A histidine on a strand of the bacterial UPF0336 protein Ndas_5102 marked one edge of the binding site, beside a largely hydrophobic surface formed by helices. A nanobody of 124 residues was mutated against this site.

Target sequence: MAINPDYLGREYPAPEAYEVTRGKIREFAEAVNDPNPVYTDQASARAAGHPDVVAPPTFPVILGMAGSAQAIADPDLGLDFSRVVHGDQSFRYSRPLHAGDVLSSVTRITAIRALGGNELITLETAAHDADGEHVVTATMMLVARGGEA

Starting nanobody: QVQLVESGGGLVQAGGSLRLSCAASGFTFSSYSMAWFRRAPGKEREFVAAISSLIEITFYTDSVKGRFTISRDHAKNTVSLQMNSLRPEDTAVYYCAARLFFLNIFSEEYLQYWGQGTRVTVSA

Predicted complex (target, then binder):
């Protein structure tokens, strides 16, 4: 399947704001086996200079995954989800995420490339706080694999 | 300890309905994308349906669209597959599977946890 390059820049706003809770941070830290006390203990986080427990650096993958699901499900984009896998991911922070942050996010297609029978789609999910200030952008690559026998 | 336990399989006539259920324990249910796969006699395990974590977007293989509905119940930590208008070719062992956060849930090699399966037989 060839992705129409006219879809470069297409946006997928999250339908609801996401509240970063202490519970979700703890769940994430446990799921990724990172026992750093700044993720679970308010006193430790405050001693490290944070207003509340801090989210692990990879925590925004949750927002990027949600945005990826929106793009994969978009009938106009026409991806064959059975051939899609996630490739590389990265995160660019303006500041750390903490419990209590309420994030509005928008996912945007920033690159579409063909390589070796596969299509590579770069998605950027930008998250802003309640004041409209940028907090973090998650960048994810989707690989839509070519036809197989 | 992570466990996925399927139930609801059985024998049903073509055109009938079944509802499969998968009870999940040992992990934070809301953080996992959930999928159903099936293995027909003599065939490879294939993707059937999935529901993503967080926003709960659903995906279906073409042969079941409009007939099967995946849903999840966070209060009960279950994912369900409502199967309507069943056909003999839907005969298979159905497996519940899970993966933390990611949408790499459409091929079996990317799933982290699997149930034991529940058998569905659709007679002509």
């Amino acid at each position: 399947m060839a992705i129409n390059p006219d879809y470069l820049g297409r946006e997928y706003p999250a339908p609801e704001a996401y509240e970063v809770t202490r519970g979700k941070i703890r769940e994430f830290a446990e799921a990724v086996n990172d026992p750093n006390p700044v993720y679970t203990d308010q006193a430790s986080a405050r001693a490290a200079g944070h207003p509340d427990v801090v989210a692990p650096p990879t925590f925004p993958v949750i927002l990027g995954m949600a945005g990826s699901a929106q793009a994969i499900a978009d009938p106009d984009l026409g991806l064959d989800f059975s051939r899609v896998v996630h490739g590389d991911q990265s995160f660019r922070y303006s500041r750390p995420l903490h419990a209590g942050d309420v994030l509005s996010s928008v996912t945007r297609i920033t690159a579409i490339r063909a390589l070796g029978g596969n299509e590579l789609i770069t998605l950027e999910t930008a998250a802003h706080d309640a004041d409209g200030e940028h907090v973090v952008t998650a960048t994810m690559m989707l690989v839509a694999r070519g036809g197989e026998a | 300890q992570v466990q996925l336990v399927e139930s609801g399989g059985g024998l049903v006539q073509a055109g009938g309905s079944l509802r499969l259920s998968c009870a999940a324990s040992g992990f934070t249910f809301s953080s996992y994308s959930m999928a159903w796969f099936r293995r027909a006699p003599g065939k490879e395990r294939e993707f059937v349906a999935a529901i993503s974590s967080l926003i709960e977007i659903t995906f279906y293989t073409d042969s079941v669209k409009g007939r099967f509905t995946i849903s999840r119940d966070h209060a009960k930590n279950t994912v369900s597959l409502q199967m309507n208008s069943l056909r003999p070719e839907d005969t298979a062992v159905y497996y519940c599977a899970a993966r933390l956060f990611f949408l790499n849930i459409f091929s079996e090699e990317y799933l982290q946890y699997w149930g034991q399966g529940t058998r569905v037989t659709v007679s002509a």

Each round altered the best design so far, called the parent sequence. All structures and all changes in binding were computed predictions, and none was confirmed by measurement. Residues were numbered sequentially along each chain, without an antibody scheme.

## Round 1: I57L

The mutation I57L changed a CDR2 isoleucine that rested against target A69 and Q70. When it was applied, binding was predicted to weaken, and the parent was kept. The variant had no reliable pose. Because the two side chains have the same volume, the position of the branch may have mattered.

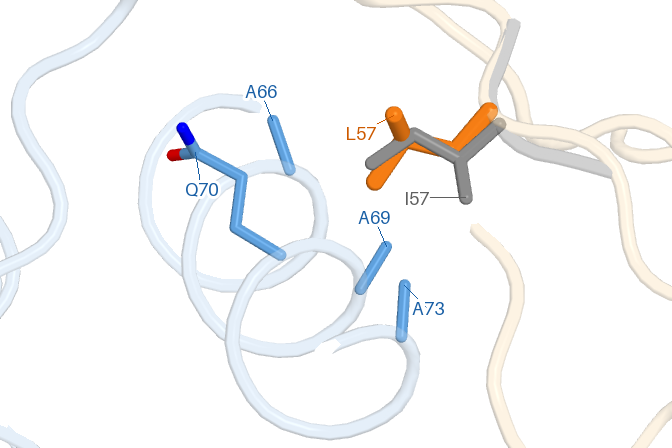
I57L near target A66, A69, Q70 and A73, with the old side chain gray, the new one orange and target residues blue. Here and below, any dashes link polar atoms that lie close in one sampled model; only those that persist from model to model count as bonds in the text.

## Round 2: S52R/L103I

S52R/L103I replaced a CDR2 serine that grazed target A69 and a CDR3 leucine that packed against it. The computed verdict was impairment, and neither mutation was retained. No dependable pose emerged. Arginine might have crowded the interface, or isoleucine might have fitted poorly, but the effects could not be separated.

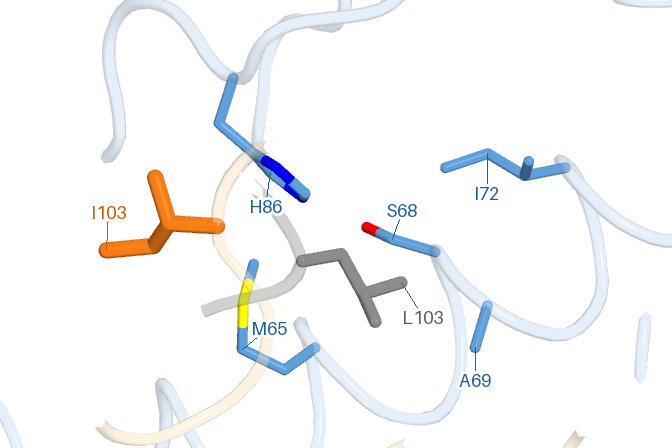
L103I, overlaid on the parent pose, near target M65, A69, I72 and H86.

## Round 3: I55K

I55K put lysine in place of a CDR2 isoleucine that touched target P15, A66 and Q70. The prediction placed it below the parent sequence, and it was dropped. Its contacts were uncertain, though the cost of partly burying a charge beside proline and alanine offered a plausible reason.

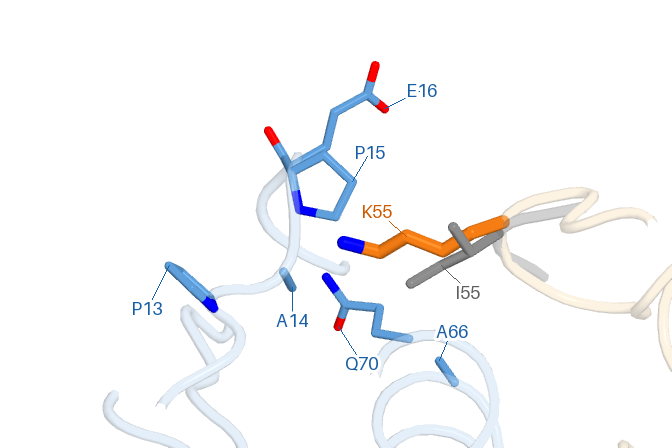
I55K, overlaid on the parent pose, near target P15, E16, A66 and Q70.

## Round 4: F59L

F59L removed a CDR2 aromatic ring that lay across target A69, I72, A73 and F81. When it was introduced, predicted binding declined, so the parent stood. The variant could not be placed with confidence. Leucine, although hydrophobic, probably covered this broad patch less fully.

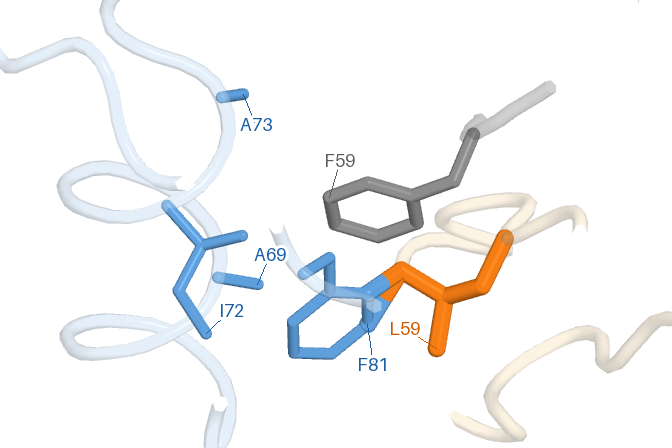
F59L beside target A69, I72, A73 and F81.

## Round 5: T28H/N104H

T28H/N104H introduced two histidines. In CDR1, T28 had touched target E27, while in CDR3, N104 had packed against target H86 and hydrogen-bonded to it, including to its backbone. With both in place, the target was predicted to be engaged less well, and the pair was discarded. No trustworthy pose resulted. Histidine may have failed to reproduce the bonding geometry of the asparagine amide, although T28H could also have been responsible.

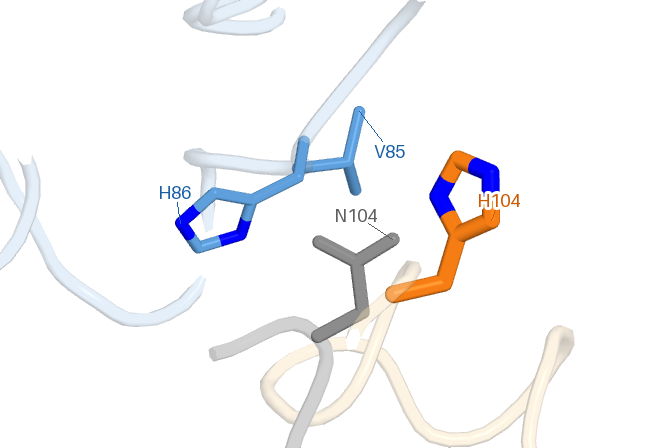
N104H beside target V85 and H86.

## Round 6: F101I

F101I exchanged a CDR3 phenylalanine that pressed on target F28 and I62. On this change, contact with the target was expected to weaken, and phenylalanine stayed. The new contacts were unresolved, but a shorter, branched side chain presumably made a poorer partner for the target's aromatic ring.

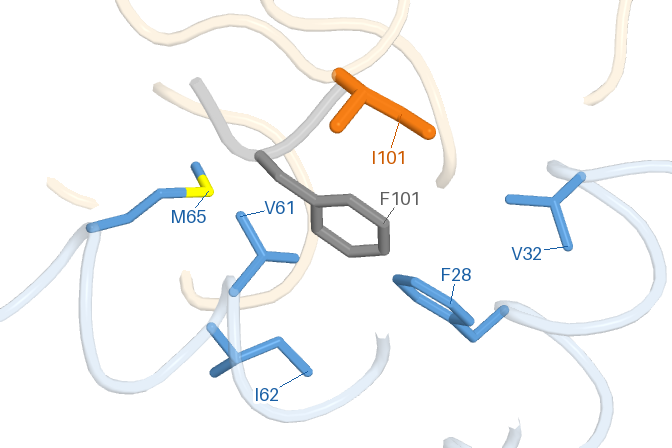
F101I among target F28, V32, V61, I62 and M65.

## Round 7: F59L/Y110M

F59L/Y110M again replaced the ring that covered target A69, I72, A73 and F81, along with a CDR3 tyrosine that touched target V85. The predicted verdict was impairment, leaving the parent unchanged. The pose was again uncertain. Since F59L had been unfavorable alone, the result suggested only that methionine did not rescue it.

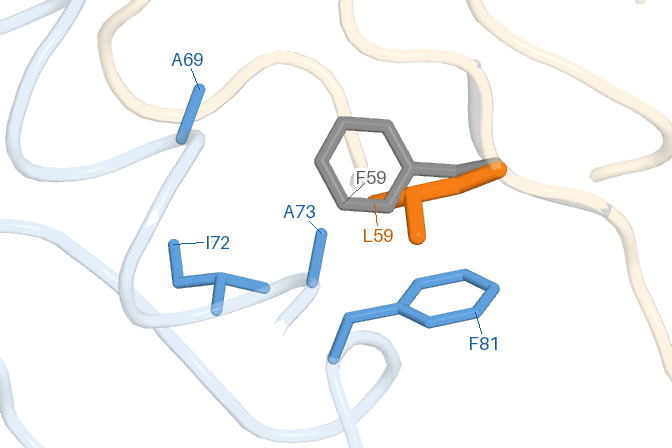
F59L from the double mutant, overlaid on the parent pose, near target A69, I72, A73 and F81.

## Round 8: L100K

L100K substituted lysine for a CDR3 leucine that leaned on target A31. The calculation placed it above the parent sequence, and it was carried forward.

The lysine only brushed target A31 and N33, but the nanobody shifted. Binder L54 left target Y18 and I62, settled against E27 and F28, and formed a backbone hydrogen bond with K24, while binder I55 lost target P15. The gain may have come from this repositioning, since the lysine's own contacts explained little.

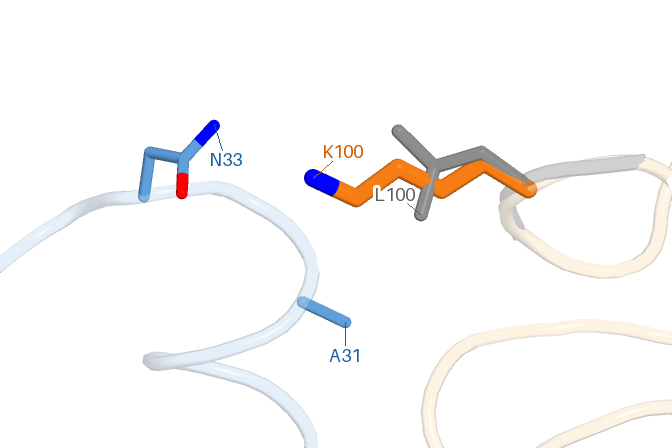
L100K near target A31 and N33, with the old binder overlaid on the new pose.

## Round 9: F102R

F102R placed arginine where a CDR3 phenylalanine had nestled among target V61, I62 and M65. When it entered the new parent, predicted binding declined sharply, and it was rejected. No credible pose was found. These nonpolar neighbors probably offered nothing to compensate for stripping water from a charged group.

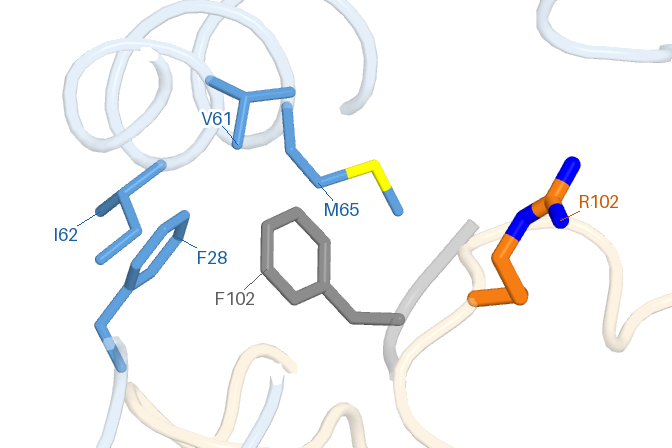
F102R, overlaid on the parent pose, near target F28, V61, I62 and M65.

## Round 10: S30H/L103F

S30H/L103F changed a CDR1 serine with no stable target contact and the CDR3 leucine that by then touched target M65 and H86. With the pair in place, the target was predicted to be engaged better, and the variant became the parent.

Binder H30 packed against target E27 and E30 and hydrogen-bonded to the latter. Binder F103 kept the leucine's partners and also reached target V61, Q89 and M140. Packing was lost between binder F59 and target F81, and between binder N104 and target H86. Either the new polar bond or the wider reach of the phenyl ring could have outweighed these losses.

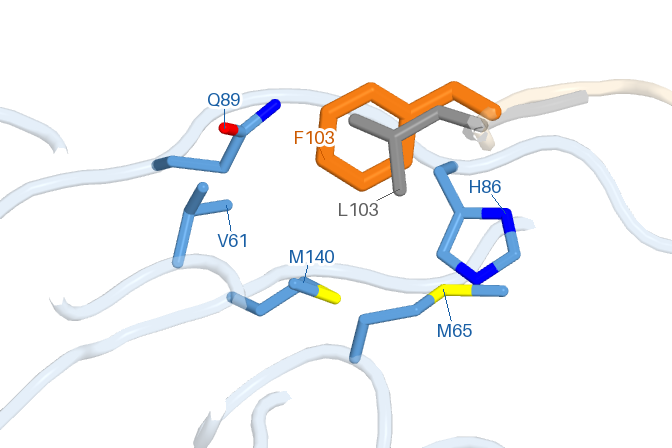
L103F among target V61, M65, H86, Q89 and M140.

## Round 11: S107Q

S107Q lengthened a CDR3 residue that hydrogen-bonded to the backbone of target S82. When it was applied, binding was predicted to strengthen, and glutamine was adopted. It bonded to the backbone of both S82 and V84 on the target, suggesting that the longer amide reached groups inaccessible to serine.

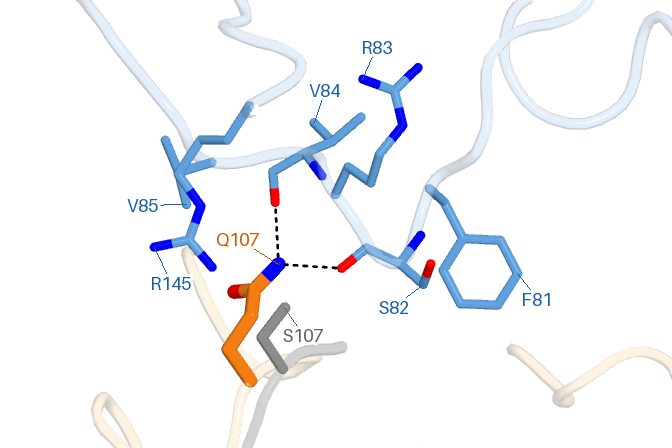
S107Q beside target S82, R83, V84, V85 and R145.

## Round 12: F103S/N104H

F103S/N104H altered adjacent CDR3 residues. The phenylalanine had contacted target V61, H86, Q89 and M140, and the asparagine had touched target V85 and bonded to the H86 backbone. The computed verdict was severe impairment, so the parent was retained.

Binder S103 scarcely reached target H86, and H104 kept the V85 contact without the hydrogen bond. Binder I55, F101 and F102 also lost some packing, although I57 gained target M65. Both the missing ring and the missing bond probably contributed, in unknown proportion.

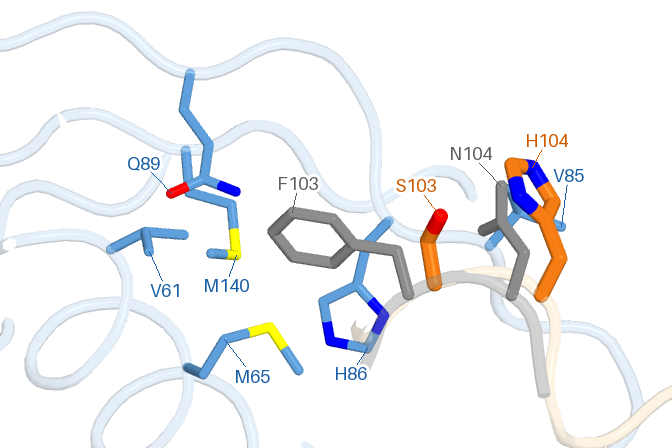
F103S/N104H near target V61, M65, V85, H86, Q89 and M140.

## Round 13: F106S

F106S replaced a CDR3 phenylalanine that lay against target F81. The prediction ranked it above the parent sequence, and it was kept.

Serine still touched target F81, bonded to its backbone and contacted S82. In the binder framework, F47 gained target S82 and D62 met target D80, despite their like charges. Binder H30, F101 and F103 lost packing on target E30, A31 and M140, respectively. The smaller residue may have let this side of the nanobody approach more closely while adding a polar bond.

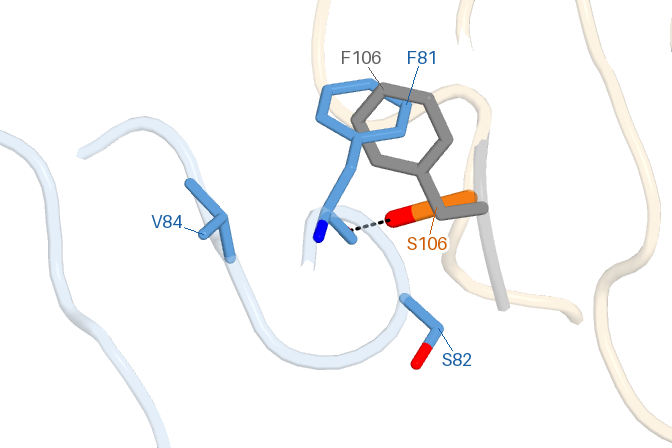
F106S beside target F81, S82 and V84.

## Round 14: R99K

R99K exchanged a CDR3 arginine that had no persistent contact with the target. When it was introduced, predicted binding held about steady, and arginine remained. Lysine made no lasting contact either, which probably explained why this charge-conserving change mattered little.

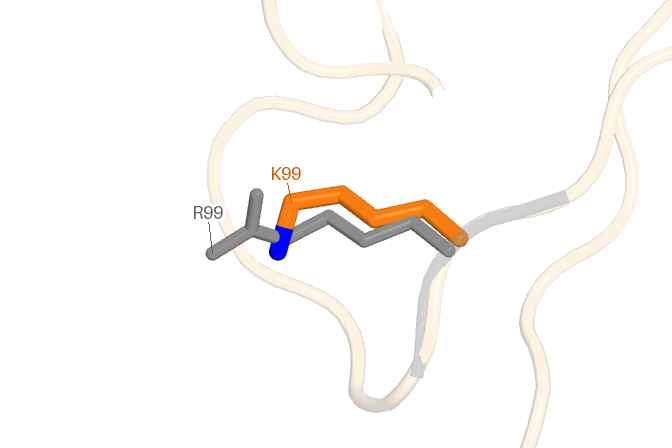
R99K, with no target residue close enough to be drawn.

## Round 15: I55V

I55V shortened the CDR2 isoleucine, which at this stage rested on target I62 and M65. With valine in place, the target was predicted to be engaged about as well, and the parent was left unchanged. Valine kept I62 but lost M65. Together with I55K, tried in the earlier pose, this suggested that nonpolar character mattered more here than exact length.

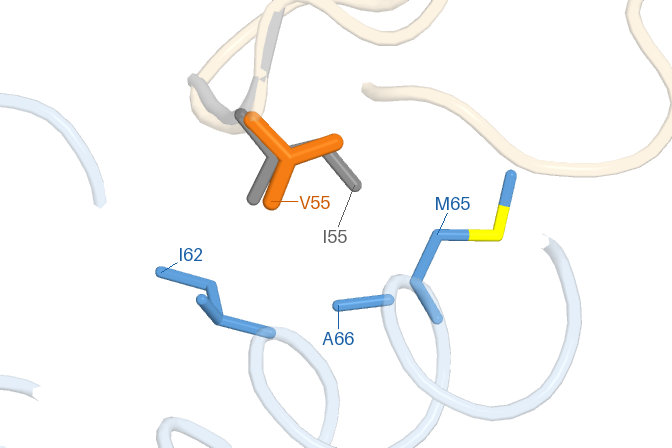
I55V beside target I62, M65 and A66.

## The resulting design

The best design carried S30H/L100K/L103F/F106S/S107Q. It was predicted to bind far better than the starting nanobody, and its interface was modelled with confidence.

Final sequence: QVQLVESGGGLVQAGGSLRLSCAASGFTFHSYSMAWFRRAPGKEREFVAAISSLIEITFYTDSVKGRFTISRDHAKNTVSLQMNSLRPEDTAVYYCAARKFFFNISQEEYLQYWGQGTRVTVSA

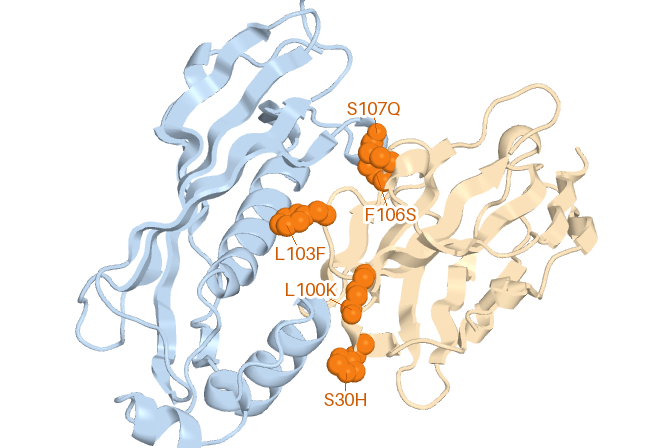
The final complex, with the target pale blue, the binder pale orange and the side chains that differ from the start as orange spheres.

The predictions favored an aromatic CDR3 core, with binder F101, F102 and F103 covering target F28, V32, V61, I62 and M65 and extending to H86 and Q89. The evidence for F103 came only from paired mutations. Nonpolar CDR2 residues supported this core, with isoleucine or valine accepted at 55 and, in the starting pose, I57 and F59 each preferred to leucine.

Around the core, the predictions favored polar side chains able to form hydrogen bonds. Binder N104, a small S106 and a longer Q107 met the target backbone between F81 and H86, while binder H30 and K100 met target E30 and N33, and binder E109 formed a salt bridge with target R145. The changes to avoid, by these predictions, were positive charge at binder positions 55 and 102, loss of the rings at 59 and 101 and, less certainly, a small residue at 103 or histidine at 104.